# A minibinder against a YlmC/YmxH family sporulation protein

## The starting design

The starting design is a 94-residue minibinder that sets its second and third helices against a YlmC/YmxH family sporulation protein from Eubacteriales. The target sequence may represent just one domain of that protein.

Target: MNTTFCELRDKEVISVRDGRRLGFISDLEIDLCSGRINCIILPPSGSCFSLFSKKGNIVIPWSAIEKIGDDIILVKYCDLPEIKEKKH

Starting binder: SPGSMKKVEGVLEYEAKDKNGNVVEKEIPISFEIPEGQLKPEIVLEELIALAREEAPQASKERIMEFILVVFVDVGFTRKDVLAAAKEARKLLQ

Modelled complex:
Amino acid sequence: MNTTFCELRDKEVISVRDGRRLGFISDLEIDLCSGRINCIILPPSGSCFSLFSKKGNIVIPWSAIEKIGDDIILVKYCDLPEIKEKKH
Amino acid sequence: SPGSMKKVEGVLEYEAKDKNGNVVEKEIPISFEIPEGQLKPEIVLEELIALAREEAPQASKERIMEFILVVFVDVGFTRKDVLAAAKEARKLLQ
């Protein structure tokens, strides 16, 4: 089954652990050697932790995707995933 | 009516203790049939929780939640239905 980036961006990312809304995909990390998607990238949420740190985007490994539906993407991560600072 | 039954199915994955007290990962297939006219989020949710508790009494509420949400997406319920089910399941799984 195939999809497009625009179709992926239209799907809301939800944590399966608690049903929390994580937002929508803004970017992808792609392995240039294989052409595979390593991670989906979401903008930071408005959680209280973002007030106390300059956080980068939410980075979710492709392997953490449990299911992709018509308008939803289920991931195994909670709303506080391990976050790496995004560089320009 | 003929051909109006729909099968709802999924696999519940959870940690359990064996006889020796070791933590092991288990998978149990769960399924039921429901008339298509009764294929509604609230009915499916209640049945999935009941089956999960009966078939996997050691499963955590987090694992049951994951199972429910995956099944809901597989059935083709909308995002609104999935989010509502997550909220209701948090109450029912307390």
């Amino acid at each position: 089954m195939n999809t497009t980036f625009c179709e992926l961006r239209d799907k809301e990312v939800i944590s399966v652990r608690d049903g929390r809304r994580l937002g929508f995909i803004s970017d992808l990390e792609i392995d240039l050697c294989s052409g595979r998607i390593n991670c989906i990238i979401l903008p930071p949420s408005g959680s209280c932790f973002s007030l106390f740190s300059k956080k980068g985007n939410i980075v979710i490994p492709w392997s953490a995707i449990e299911k992709i539906g018509d308008d939803i993407i289920l991931v195994k991560y909670c709303d506080l995933p391990e976050i790496k600072e995004k560089k320009h | 009516s003929p051909g109006s039954m729909k099968k709802v199915e999924g696999v519940l994955e959870y940690e359990a203790k064996d006889k020796n007290g070791n933590v092991v990962e288990k998978e149990i297939p769960i399924s039921f049939e429901i008339p298509e006219g009764q294929l509604k989020p609230e009915i499916v949710l209640e049945e999935l929780i009941a089956l999960a508790r009966e078939e996997a009494p050691q499963a955590s509420k987090e694992r049951i939640m994951e199972f429910i949400l995956v099944v809901f997406v597989d059935v083709g319920f909308t995002r609104k239905d999935v989010l509502a089910a997550a909220k209701e399941a948090r109450k029912l799984l307390q």

On binder helix 2, E66, L69 and V73 cover a surface formed by target V16, K67, I72 and L74, while D74 pairs with target K67. On helix 3, R79 pairs with target E12, V82 and L83 rest on target I72, I14 and R21, and R90 reaches the backbone of target D18.

Nothing here has been tested at the bench: all structures and binding effects are computed. Each variant adds a mutation to the parent sequence, the best design up to that point, and is compared with it.

## E66L

Binder E66, on helix 2, packs against target V16 and forms a salt bridge with target K76, but lies near the like-charged target E66. E66L is likely a setback. Leucine keeps the V16 contact and meets target E66, but loses the salt bridge. A purely nonpolar side chain may be a poor match for these charged surroundings.

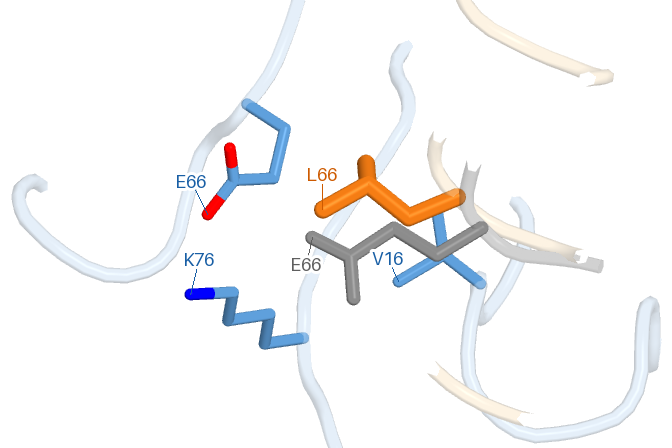
E66L beside target V16, E66 and K76, with the old side chain in gray, the new one in orange and target residues in blue. In every panel, a dashed line is a polar contact in that particular model; the text follows the consensus of the predictions, so the two can differ.

## R90Y

Binder R90, on helix 3, hydrogen-bonds to the backbone of target D18. Bearing R90Y, the binder is predicted to bind less strongly. Tyrosine finds no stable contact, perhaps because its rigid ring follows the target loop less easily than arginine does.

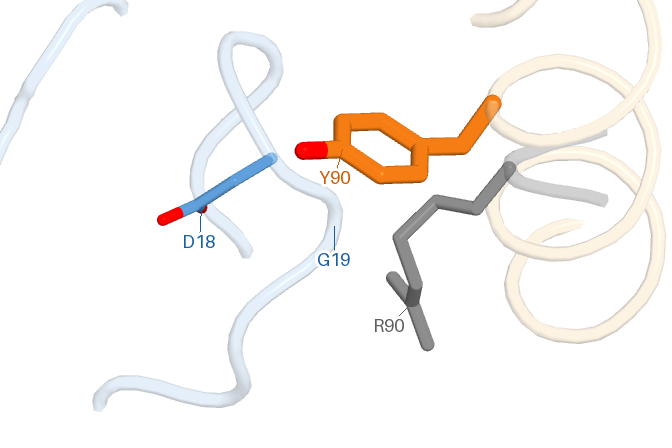
R90Y with target D18 and G19.

## V82M

Binder V82, on helix 3, rests against target I72. With V82M, the prediction is a large loss of affinity. The model can no longer place the binder with confidence, so the new contacts are unknown. Methionine may be too long for the space.

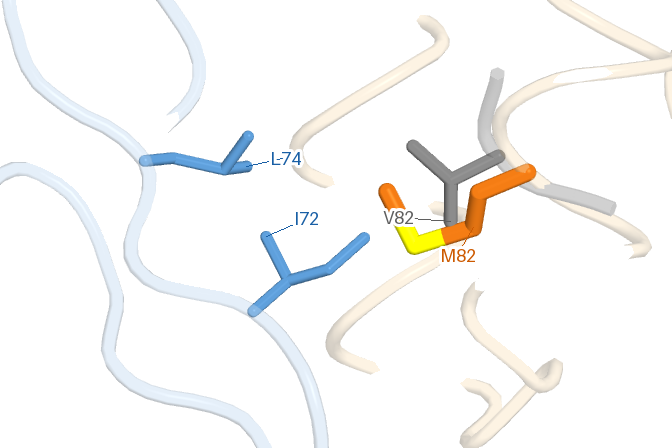
V82M near target I72 and L74.

## R79Y

Binder R79, on helix 3, packs and forms a salt bridge with target E12, and makes a backbone hydrogen bond to target D71. R79Y alters the binder, and its modelled grip loosens sharply. No reliable binding arrangement emerges. One plausible cause is that a bulky, inflexible ring cannot fit here.

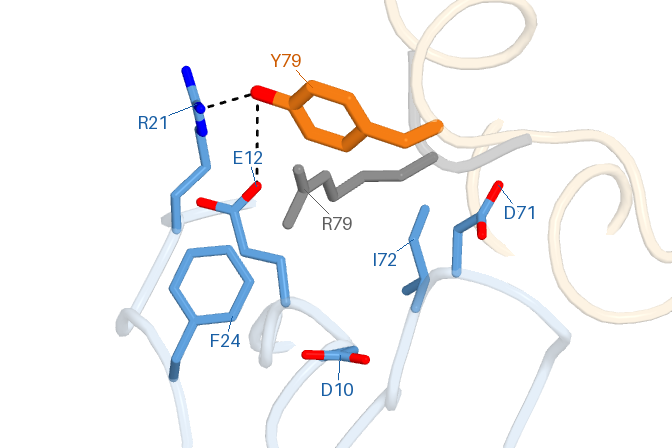
R79Y among target residues including E12, D71 and I72.

## E62K

Binder E62, on helix 2, only grazes target V16 and R17. E62K is likely a step backward. Lysine just brushes R17, and binder E66 no longer lies close to target E66. Bringing a positive charge toward the target's arginine is probably unfavorable, even without close contact.

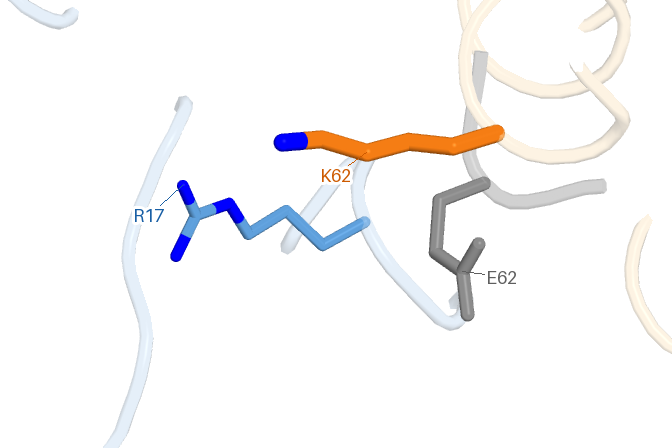
E62K and target R17.

## V70I

Binder V70, on helix 2, sits at the edge of contact with target E66, K67 and L74. With V70I, the binder is expected to bind about as strongly as before. Isoleucine packs against target E66 and K67, while binder R63 comes near the like-charged target R17. The extra packing may be too modest to matter, or offset by that repulsion. The parent sequence is still the starting design.

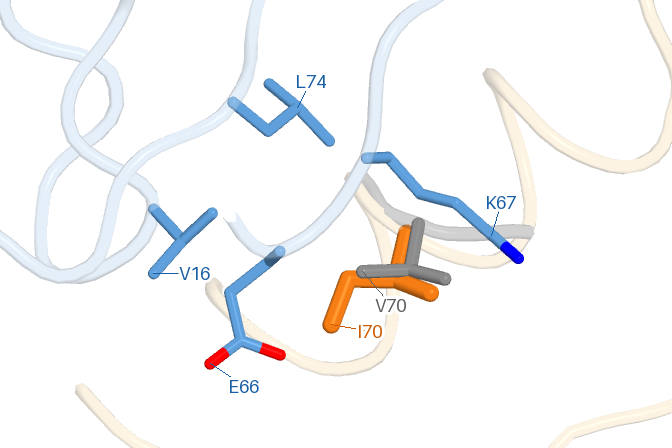
V70I facing target V16, E66, K67 and L74.

## R79A

Alanine now replaces binder R79, the salt-bridge partner of target E12. R79A yields a predicted gain in affinity. Alanine cannot form the bridge, but it keeps the backbone bond to target D71 and packs against target E12 and I72. Farther along the helix, binder A86 meets target G19, and R90 packs against target D18 and R20.

A small residue seems to let helix 3 settle closer, which would also explain the result with tyrosine. A salt bridge can evidently be worth less than a good fit. R79A joins the parent sequence.

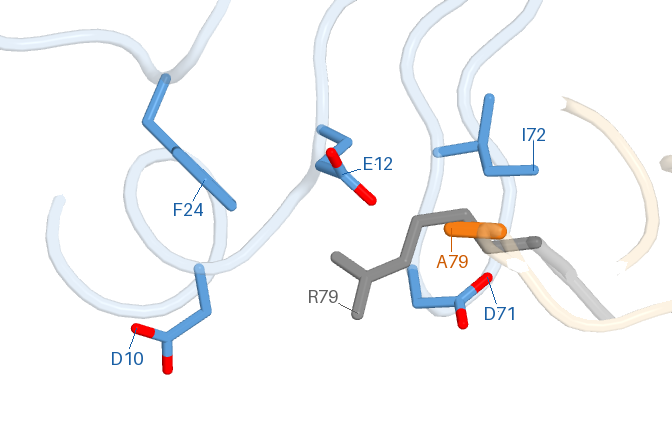
R79A with target residues including E12, D71 and I72.

## R90K

Binder R90 now bonds to the backbone of target D18 and packs against D18 and the like-charged R20. After R90K, the computed grip stays about as it was. Lysine preserves the D18 interactions, which may suffice here, although the R20 contact goes and binder M65, A79 and A86 lose packing with target D18, E12 and G19, respectively. Arginine is retained.

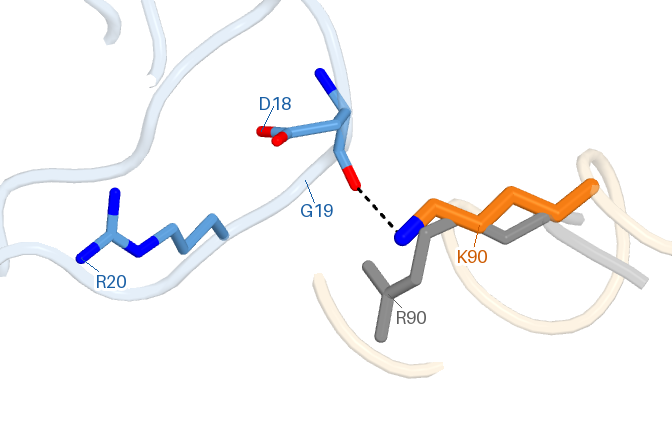
R90K alongside target D18, G19 and R20.

## R90Y

Tyrosine is tried in the R79A background, where binder R90 lies against target D18 and R20. R90Y is likely a change for the worse. This time tyrosine bonds to the backbone of target R17 and D18 and packs against D18, but the R20 contact is absent and binder M65 leaves D18. Hydrogen bonding alone seems insufficient; arginine's flexibility or charge may also matter.

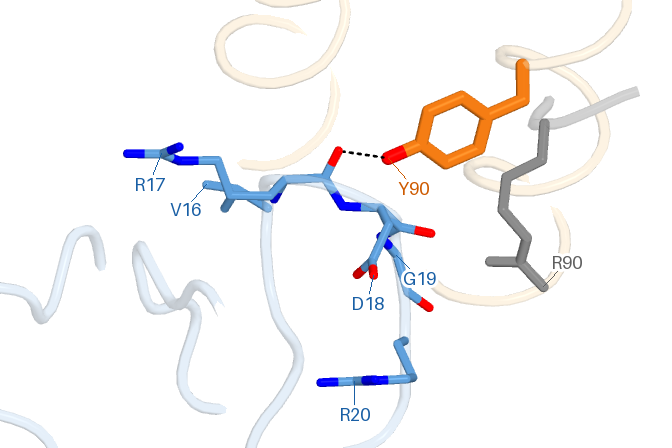
R90Y by the target loop from V16 to R20.

## F77M

Binder F77, in the loop between helices 2 and 3, makes only glancing contact with target D71 and I72. Carrying F77M, the binder has essentially unchanged predicted affinity. Methionine merely skims I72, suggesting that neither side chain contributes much to the interface. The mutation is not kept.

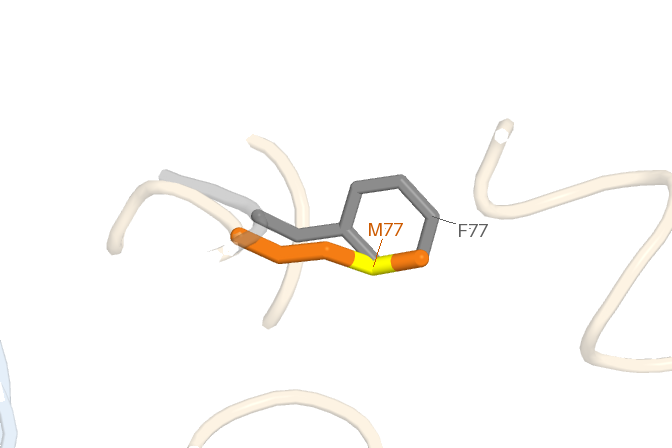
F77M, with no target residue near enough to be drawn.

## E62R

Arginine replaces binder E62, on the fringe of target V16 and R17. For E62R, the model predicts a loss of affinity. The new side chain hardly reaches R17, and binder R90 stops packing against target R20. As with lysine, exchanging a negative charge for a positive one near R17 is the probable cost.

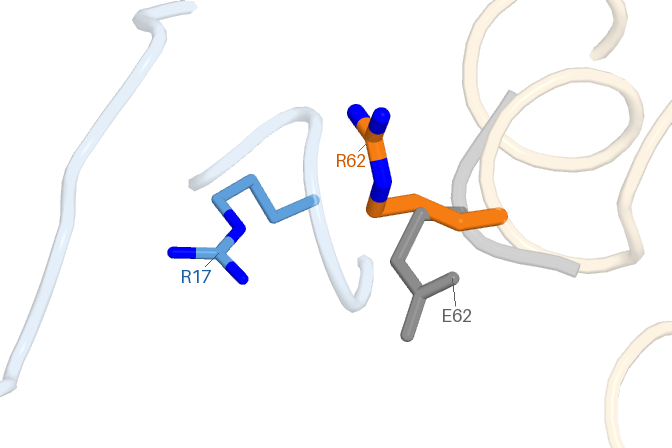
E62R and target R17.

## V73Q

Binder V73, on helix 2, nestles among target K67, I72 and L74. The V73Q mutation greatly weakens the predicted hold on the target, and the complex can no longer be modelled confidently. Glutamine would put a longer, polar side chain on a largely hydrophobic patch, where its amide probably lacks partners.

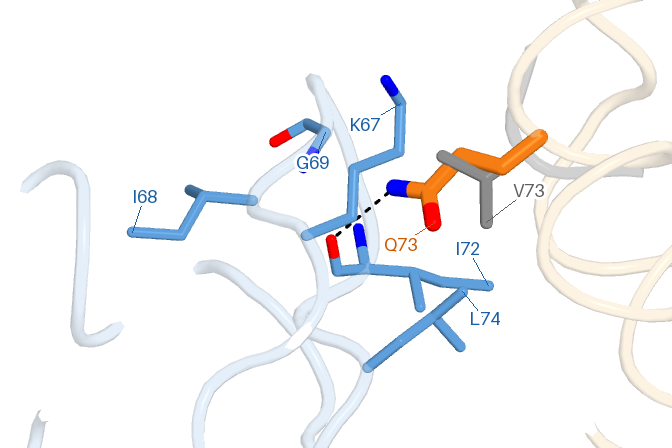
V73Q among target residues including K67, I72 and L74.

## E66I

In the current parent, binder E66 packs against target V16 and remains near target E66, without the earlier K76 bridge. E66I is likely to hurt binding. Isoleucine touches target V16 and E66, and binder V70 gains contact with target K67, but binder M65, L69 and A79 lose packing. Like leucine, isoleucine removes the repulsion yet offers the target's carboxylate no polar partner, which may explain the result.

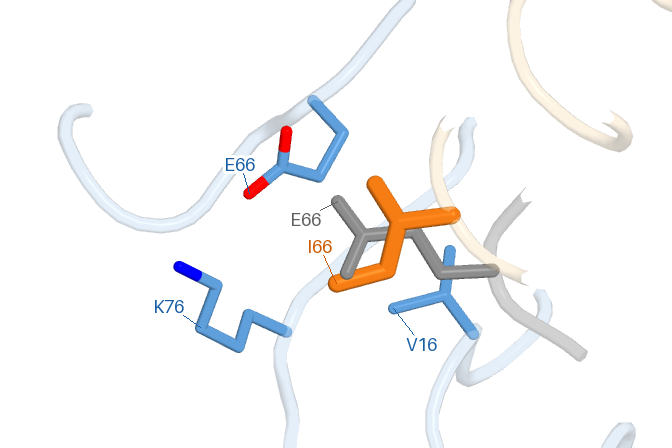
E66I beside target V16, E66 and K76.

## L83F

Binder L83, on helix 3, lies against target I14 and R21. With L83F in place, modelled binding strength is about the same. Phenylalanine keeps R21 but loses I14, and binder M65, A86 and R90 shed packing on target D18 and G19. The contacts do not explain why this costs so little. Leucine stays.

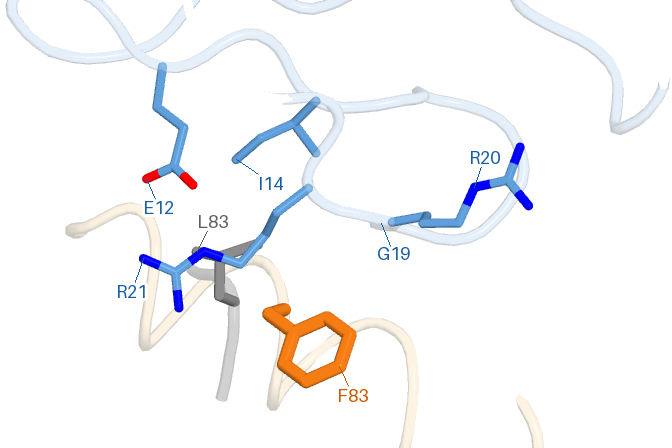
L83F with target residues including I14 and R21.

## V70Y

Tyrosine replaces binder V70, which falls just short of packing against target E66, K67 and L74. V70Y brings a predicted rise in affinity. Tyrosine packs against all of these and hydrogen-bonds to target E66, while binder L69 gains contact with target G19.

Compared with isoleucine, tyrosine offers more reach and a polar tip, which appear to suit this partly hydrophobic, partly charged surface. The parent sequence becomes V70Y/R79A.

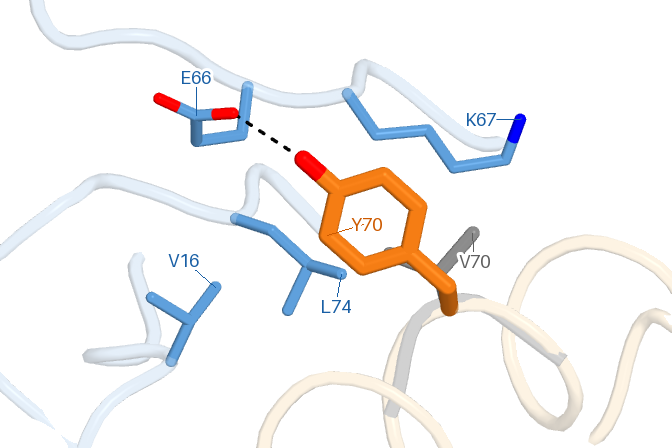
V70Y facing target V16, E66, K67 and L74.

## L69S

Binder L69, on helix 2, spans target V16, G19 and L74. L69S loosens the computed grip severely. Serine retains only the L74 contact. Binder Y70 also loses its hydrogen bond to target E66, and binder M65 and A79 lose packing. Leucine's hydrophobic bulk probably seats the helix and so supports interactions well beyond its own.

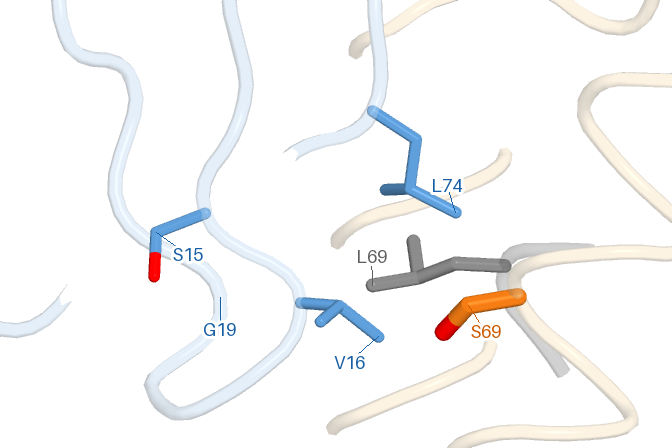
L69S near target S15, V16, G19 and L74.

## R90K

In the V70Y/R79A parent, binder R90 holds the backbone of target D18 by a hydrogen bond. Here R90K is likely a major setback. Lysine keeps that bond and packs against D18, while binder L69 loses target G19. These small shifts do not account for so large an effect. A mutation that looks neutral in one background need not be neutral in another.

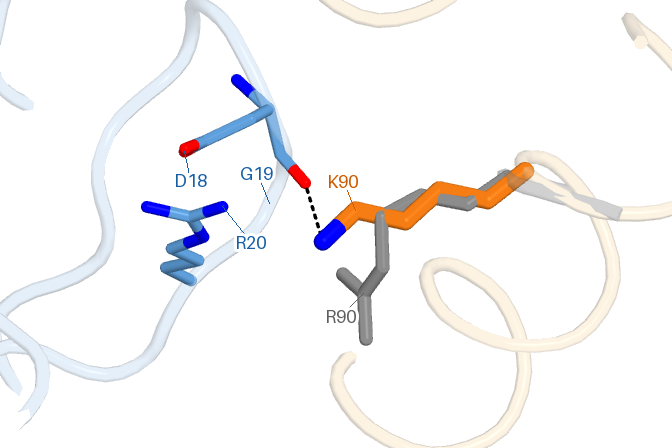
R90K alongside target D18, G19 and R20.

## E66L

Leucine is tried in this parent too, where binder E66 touches target V16 and sits near target E66. Bearing E66L, the binder is predicted to bind far less strongly. Leucine contacts only V16, and binder L69 again loses target G19. The direction agrees with the earlier nonpolar replacements, though the contacts leave the size of the effect unexplained.

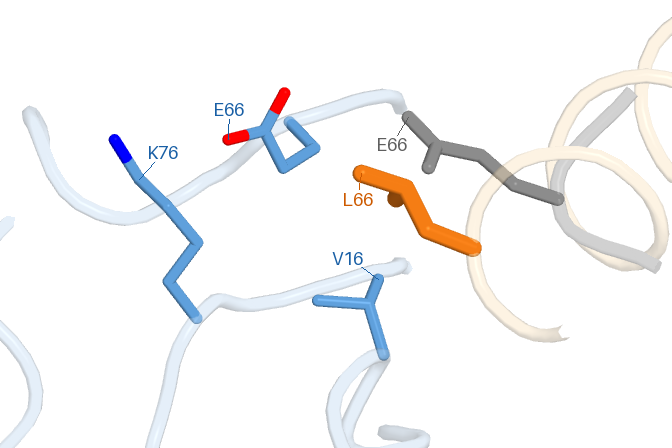
E66L beside target V16, E66 and K76.

## E66K

Lysine replaces binder E66, reversing the charge of the residue that lies on target V16 next to target E66. For E66K, the prediction is a gain in affinity. Lysine keeps the V16 packing and forms a salt bridge with target E66, and binder Y70 adds a hydrogen bond to that same glutamate's backbone.

Lysine's hydrocarbon stem can cover the valine while its amino group answers the acid. That charge pairing is probably what leucine and isoleucine lack. E66K is carried forward.

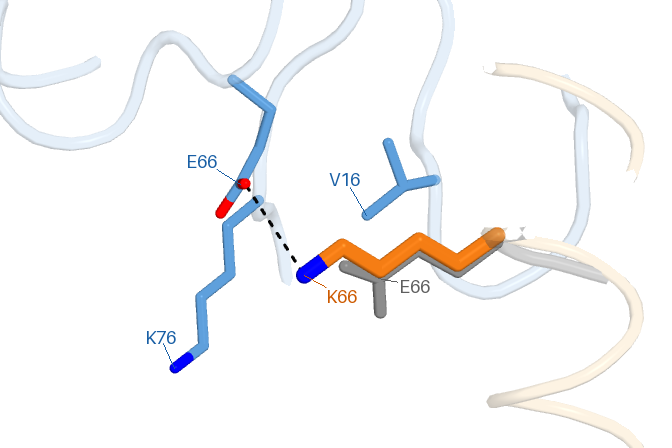
E66K beside target V16, E66 and K76.

## The final design

The best design is E66K/V70Y/R79A. It is predicted to bind far better than the starting design, and its interface is modelled with confidence.

Final binder: SPGSMKKVEGVLEYEAKDKNGNVVEKEIPISFEIPEGQLKPEIVLEELIALAREEAPQASKERIMKFILYVFVDVGFTAKDVLAAAKEARKLLQ

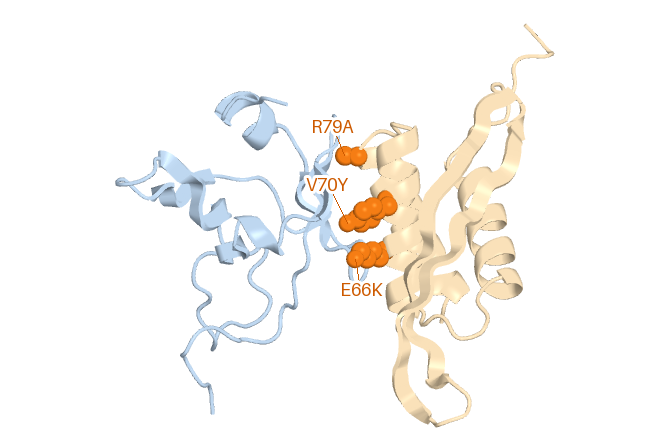
The final complex, with the target in pale blue, the binder in pale orange and the side chains that differ from the start as orange spheres.

## What this target wants from a binder

The predictions favor a closely fitted hydrophobic center, with binder L69, V73 and V82 covering target V16, I72 and L74. They disfavor polar replacements at 69 and 73, and the longer methionine at 82.

Around that center, they favor complementing target E66 with a lysine at binder position 66 and a tyrosine at 70. Nonpolar residues at 66 fare poorly. Binder D74 keeps its pairing with target K67, though it was never varied. At binder position 62, near target R17, glutamate is preferred over a positive charge.

On helix 3, the predictions favor a small residue at 79, even at the price of a salt bridge, and argue against a bulky ring there. Arginine is the most dependable choice at 90, against the backbone of the target's D18 loop: tyrosine does worse, and lysine is tolerated only in an earlier background. Binder positions 77 and 83 accept the hydrophobic swaps tried, with no predicted benefit.